# Minibinder design against a putative secreted protein

The binder covers a mostly helical surface of a putative secreted protein from Bilateria, where aliphatic side chains and cysteines lie among a few charged residues.

Target sequence: MLPVMYAICLDLRLLATRCEAGAPGPLLEKAAECLMGCFRVCAADNRSADKDTKRLGMLLLVNQLFKVYFRINKLHLCKPLIRAIESSSFRDHFPLAQQITYKYFSFIYKIIN

Starting binder, 75 residues: SRKERRARRLIRKHIRKISRLAAGDPDDLEEAFIELLGLANFIMYLLSSDDDDDDVEEAFRASMAAGRREYRRYL

A model of the two together, with the target as the first chain:
Amino acid sequence: MLPVMYAICLDLRLLATRCEAGAPGPLLEKAAECLMGCFRVCAADNRSADKDTKRLGMLLLVNQLFKVYFRINKLHLCKPLIRAIESSSFRDHFPLAQQITYKYFSFIYKIIN
Amino acid sequence: SRKERRARRLIRKHIRKISRLAAGDPDDLEEAFIELLGLANFIMYLLSSDDDDDDVEEAFRASMAAGRREYRRYL
Repeated sequence: MLPVMYAICLDLRLLATRCEAGAPGPLLEKAAECLMGCFRVCAADNRSADKDTKRLGMLLLVNQLFKVYFRINKLHLCKPLIRAIESSSFRDHFPLAQQITYKYFSFIYKIIN
Repeated sequence: SRKERRARRLIRKHIRKISRLAAGDPDDLEEAFIELLGLANFIMYLLSSDDDDDDVEEAFRASMAAGRREYRRYL
């Protein structure tokens, strides 16, 4: 089910962005709320870090949330996401492409703040 | 499982509808977004639930209705 969740969450962000191409508005904020809901479901999996854990979905969702929060200028909401990833012992299990994207956004966040 | 197969069928059918809406009339983009909100609610239900006793079709309808309600609240 994680790949299906990825596709739905990506499309939510992309469609909200198309609808609000001129200026961010309520659809991008609603997309962020849904992405955060999915993140919380994945993060709540208390199983150990194995191949079937829903925690594998966390980093992709964090990267999507970065993109939304940067667009709607709510950067302060990135801090809890960074804290959640940095405190995780699961960090090396995420796909490399997701890790590179995360390092880009977290670096930019730290420079601005 | 039988629950997961039924759920995947419902999702696949609605992804096709969403793709048609998103590719067709530009005024349909908000309708496509509403449908995606409903699917996001449904996937969160599926990820949170391990119980195979539920009526998957009813859960799907409830998730879609919740997505429409959430959309209207923010307008």

Binder helix 2 supplies most of the starting interface, lying against target residues including I8, L12, L15 and C38. Helix 1 reaches target M1, V4 and R18, while helix 3 meets target L27 and K30.

Each mutant is built from and compared with the parent sequence, the best design up to that point. All structures and changes in binding are computed, and none has been checked by experiment. Residues belong to the binder unless marked as the target's.

## The middle of helix 2

The mutant carrying L37K, L39F and E70D is a poorer predicted binder than the starting design and is dropped. In the parent sequence, L37 rests against target L12 and K30, L39 meets target I8, and E70 on helix 3 forms a salt bridge with target K30. The mutant cannot be placed reliably on the target. A lysine beside target K30 could be repelled, but any of the mutations may be responsible.

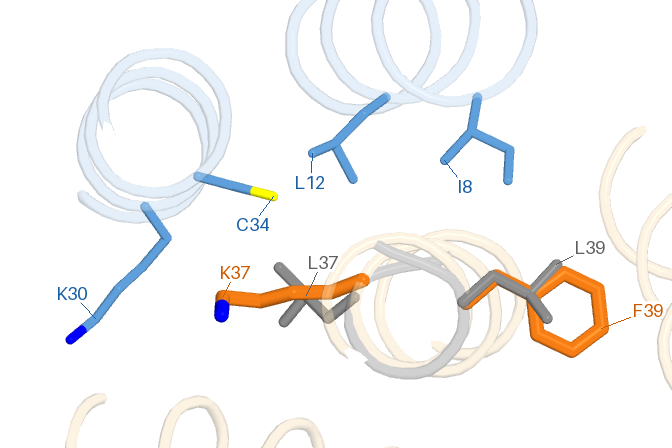
L37K and L39F, with old side chains in gray, new ones in orange, and target I8, L12, K30 and C34 in blue. Only one of the repeated predictions is pictured each time, with dashes for its possible hydrogen bonds; the description keeps to bonds found in a majority of the models.

With E35L alone, predicted affinity is higher, and the mutation joins the parent sequence. Neither glutamate nor leucine at this helix 2 position makes a lasting contact with the target. I43 gains a contact with target V4, so the effect may be indirect, but the contacts offer no clear explanation.

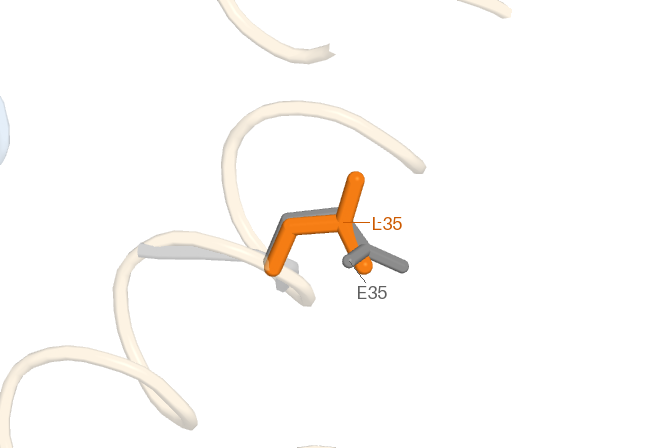
E35L, with no target residue near enough to show.

L36S makes the modelled interaction much stronger and is kept. Leucine lies against target D11, L12 and L15, whereas serine touches only L12. Elsewhere, I11 gains target I8, L29 gains target R18 and A32 gains target L15, while I43 loses target M1 and V4. A smaller side chain may let the helices settle more comfortably, and it removes a nonpolar group from beside the charge of target D11.

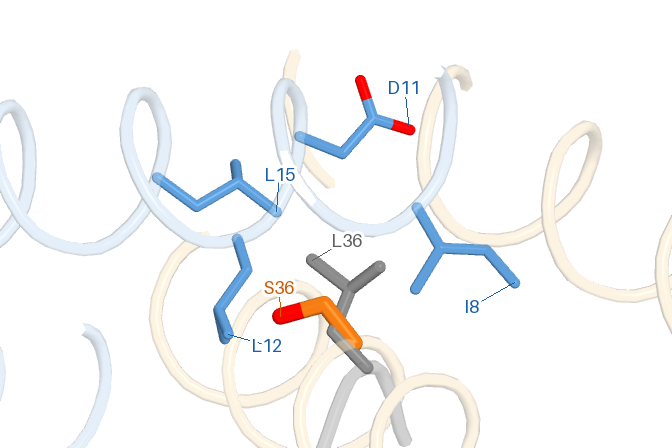
L36S among target I8, D11, L12 and L15.

## Along helix 2 and across to helix 1

Combining R8K, L29F and M44L gives lower predicted affinity, so the parent sequence stands. On helix 1, K8 preserves the contact with target M1. On helix 2, F29 keeps target R18 but loses C19, and L44 keeps target C38 but loses C34 and G37. L46 picks up target M1. The new hydrophobic shapes may fit less well, although their effects cannot be separated.

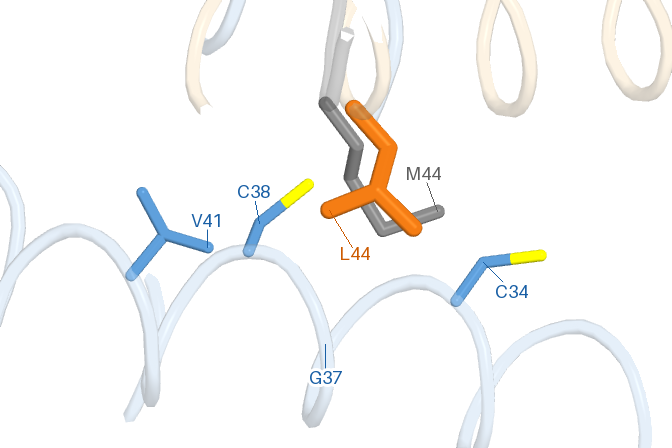
M44L beside target C34, G37, C38 and V41.

L39A underperforms by a wide margin in silico and is discarded. Alanine still touches target I8, as leucine does, and target M1 trades its contact with R8 for one with L46. The likely cost is hydrophobic burial, since a methyl group covers much less of an isoleucine than leucine can.

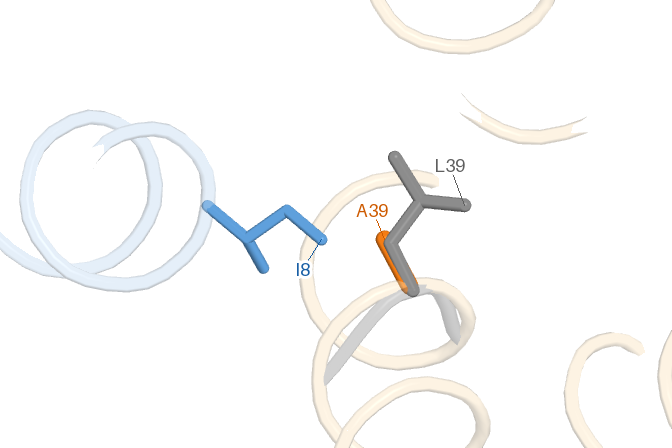
L39A next to target I8.

The helix 2 mutations F33V, A40G and L47F together produce a far poorer predicted binder, which is set aside. In the parent sequence, F33 nestles among target L12, L15, A16 and L27, and A40 meets target C34. L47 contacts target M5 and K54, with a backbone hydrogen bond to the latter. No dependable binding arrangement emerges for the mutant. Lost bulk at 33, a helix loosened by glycine and crowding at 47 are all plausible causes.

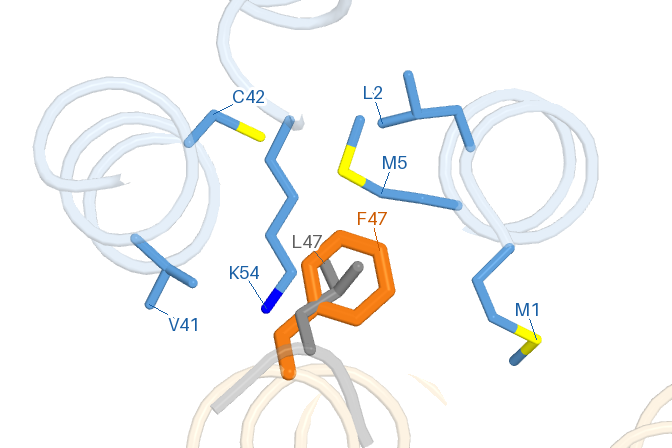
L47F with target M1, L2, M5, V41, C42 and K54.

With I11Y, M44I and S48I, the modelled interaction gets weaker, and none is retained. Y11 on helix 1 holds target V4 but loses I8, while I44 holds target G37 and C38 but loses C34. I48 makes fuller contact with target V41 than serine does, and target M1 again shifts from R8 to L46. The losses may outweigh the added packing at 48.

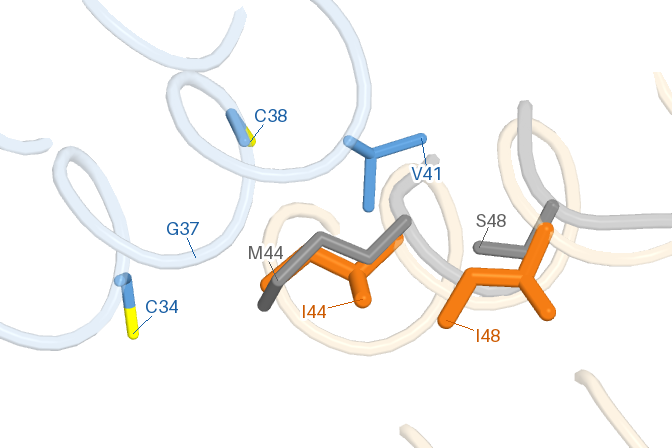
M44I and S48I facing target C34, G37, C38 and V41.

Predicted affinity is lower for E4S, A22E and L46Y together, leaving the parent sequence unchanged. On helix 1, S4 only grazes target M1, which E4 contacts fully, while Y46 on helix 2 improves on leucine's faint contact with it. E22 preserves the backbone hydrogen bond to target R18 and reaches target L15, but brings a negative charge close to target D11. That repulsion may contribute to the loss.

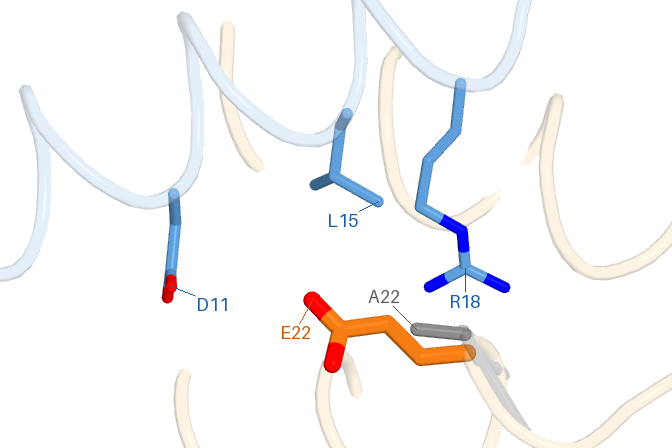
A22E near target D11, L15 and R18.

## Around target D11, L15 and G37

The mutant with E4D, I15R and M44E outperforms the parent sequence in silico and replaces it. D4 maintains the contact with target M1. Where I15 on helix 1 only skims target A7, I8 and D11, arginine forms a salt bridge with D11. E44 retains target G37 but gives up C34 and C38, and S36 gains a hydrogen bond to the backbone of target L12. The new charge pair is an attractive explanation, though it is not tested alone.

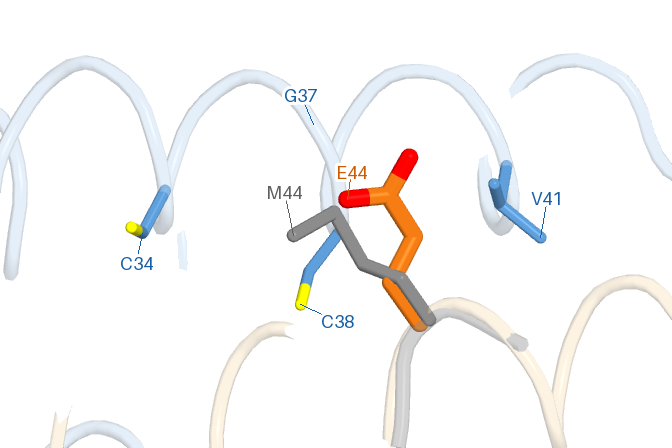
M44E opposite target C34, G37, C38 and V41.

I11V, F33L and E70S leave predicted affinity about the same and are not adopted. V11 still meets target V4 and I8. L33 loses target L12 but keeps L15, A16, C19 and L27, and S70 touches target K30 without the former salt bridge. In this combination, somewhat smaller hydrophobic residues seem adequate and that bridge appears dispensable.

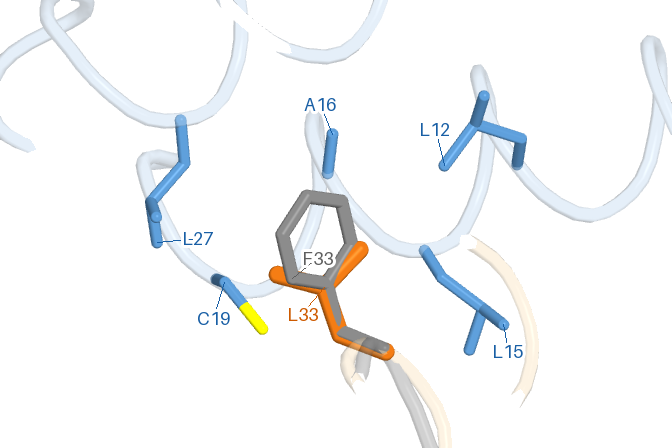
F33L surrounded by target L12, L15, A16, C19 and L27.

Under D27E the modelled interaction is essentially unchanged, so aspartate stays. Neither residue engages the target consistently from this position early in helix 2, and the mutation preserves the charge while adding just a methylene group.

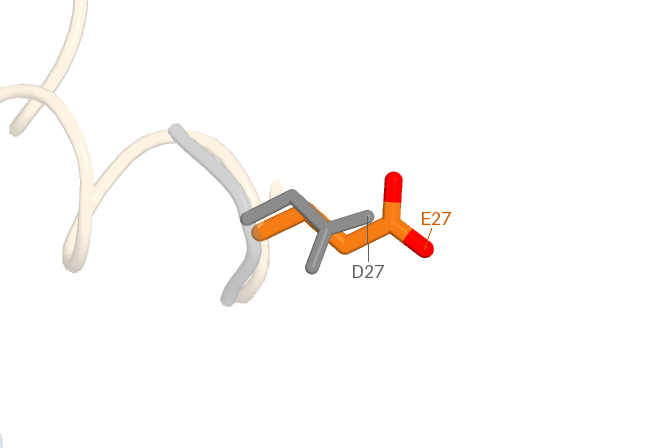
D27E, with no target residue within drawing distance.

S19R performs much like the parent sequence in silico and is not carried forward. Neither serine nor arginine finds a stable partner on the target from this helix 1 position. Extra positive charge seems to offer little without an acidic group to pair with.

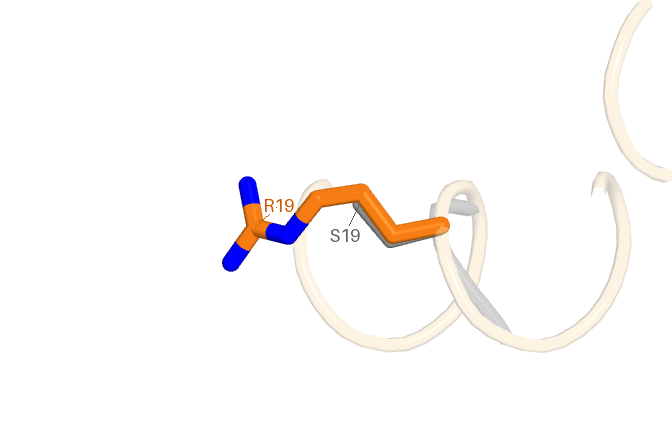
S19R, shown without target residues because none is close.

Predicted affinity is far lower with R15Y, L46N and D50W, and the mutant is rejected. Y15 lies against target A7, I8 and D11, replacing the salt bridge to D11 with a hydrogen bond. In the loop after helix 2, W50 loses aspartate's salt bridge to target K54. N46 meets target M1 and L47 gains target C38 and V41, but I11 loses target I8 and S36 loses its hydrogen bond. The added packing apparently cannot make up for what is disrupted.

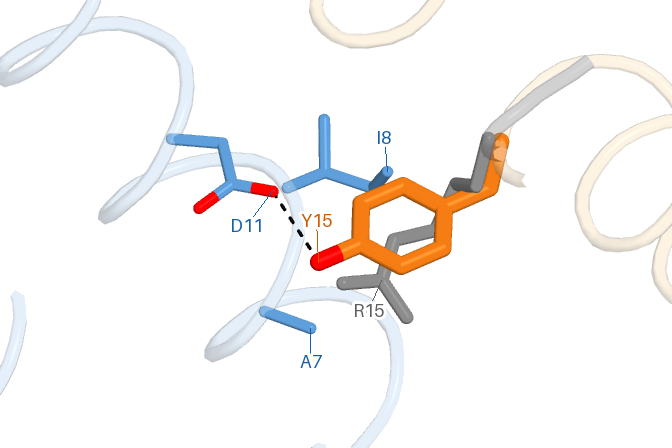
R15Y alongside target A7, I8 and D11.

R15I, L29V and E44M make a poorer predicted binder, so the parent sequence is retained. Restoring I15 removes the salt bridge to target D11, and the S36 hydrogen bond disappears too. V29 keeps target R18 but loses C19, while M44 adds target C38 to G37. This fits a useful role for R15, although both mutants that alter L29 lose target C19 and underperform, so that position may also matter.

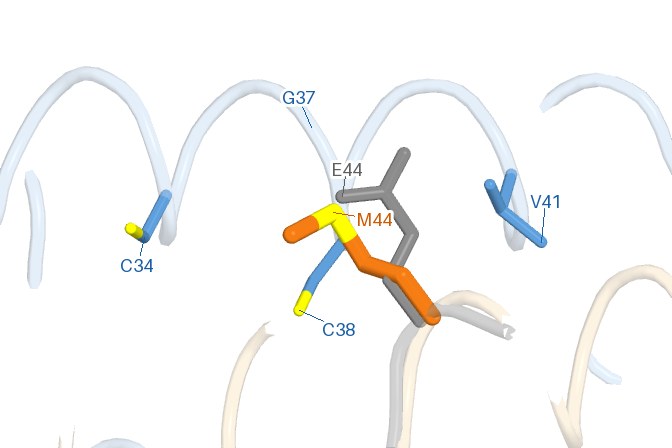
E44M with target C34, G37, C38 and V41.

## Helix 2, the acidic loop and helix 3

The modelled interaction gets much weaker with S36F, E44S and Y74W, and all are dropped. F36 contacts target I8, D11 and L15 in place of serine's contact and hydrogen bond with target L12. S44 loses target G37 and only brushes C38, and W74 on helix 3 moves from target P26 to K30. R8 gains target V4 and R15 gains target A7 and I8, but A32 loses target L15. Bulk at 36 may wedge the helices apart, consistent with the result for L36S.

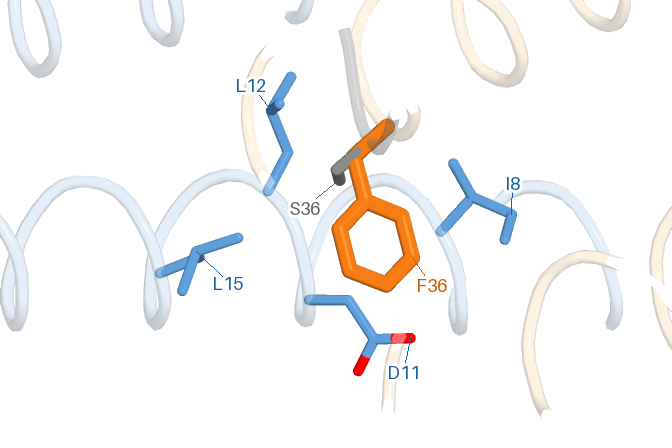
S36F amid target I8, D11, L12 and L15.

D50I has little effect on predicted affinity and is not kept. The loop loses its salt bridge to target K54, and isoleucine makes no persistent contact in return. This suggests that losing the same bridge does not by itself explain the large drop with R15Y, L46N and D50W.

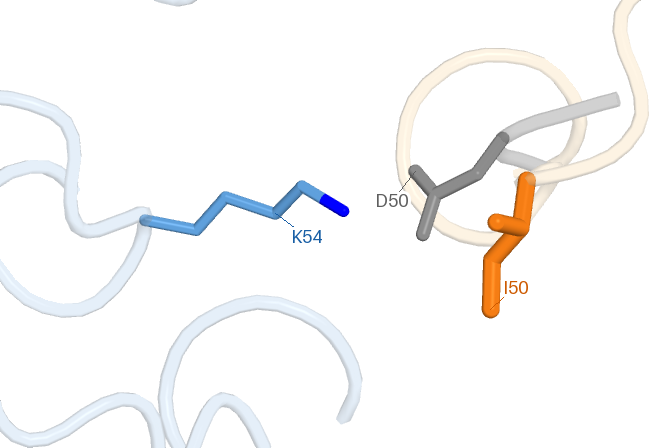
D50I and target K54.

Together, N41Y, S48A and Y74S give a better predicted binder, which becomes the parent sequence. On helix 2, Y41 rests on target C34 and A48 on target V41, where the earlier polar residues make only glancing contact. S74 retreats to the fringe of target P26 and L27, giving up tyrosine's packing against P26. Better coverage of nonpolar surface by helix 2 is a reasonable inference, but no single mutation can be credited.

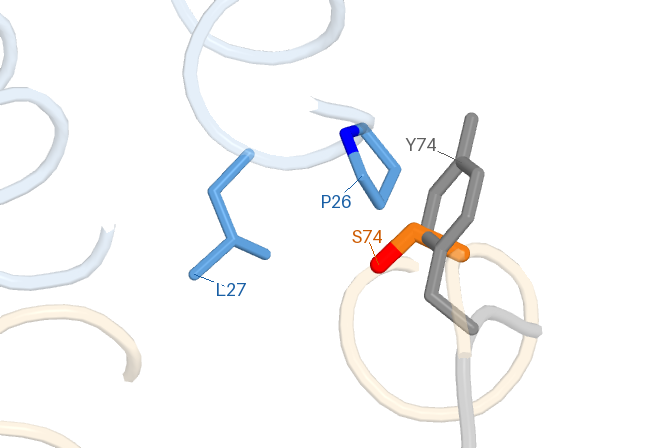
Y74S near target P26 and L27.

## The whole interface

The best design overall carries E4D, I15R, E35L, L36S, N41Y, M44E, S48A and Y74S. It is a far better predicted binder than the starting design, and its interface is modelled with confidence.

Final binder: SRKDRRARRLIRKHRRKISRLAAGDPDDLEEAFILSLGLAYFIEYLLASDDDDDDVEEAFRASMAAGRREYRRSL

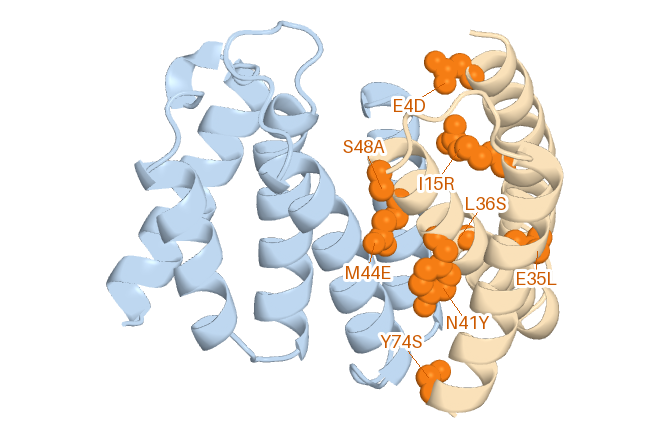
The final complex, with the target in pale blue, the binder in pale orange and side chains that differ from the start as orange spheres.

## What the target surface favors

The predictions favor a largely hydrophobic face on helix 2 with a small residue at 36, where serine can hydrogen bond to the backbone of target L12. Single mutations give the clearest support to S36 and to leucine at 39 against target I8. Leucine at 35 also helps, for reasons the contacts do not reveal.

The remaining nonpolar contacts include I11 against target V4 and I8, L29 against target R18 and C19, F33 against target L15 and L27, and I43 and L47 against target M5. Evidence from combined mutations supports arginine at 15 opposite target D11, tyrosine at 41 over target C34 and alanine at 48 beside target V41. Valine at 11 and leucine at 33 appear tolerated, as does losing the salt bridge from either D50 or E70.

The predictions argue against a bulky residue at 36 and against trimming L39 to alanine. More tentatively, they disfavor replacing R15 or L29, putting glycine within helix 2, and placing like charges beside target D11 or K30.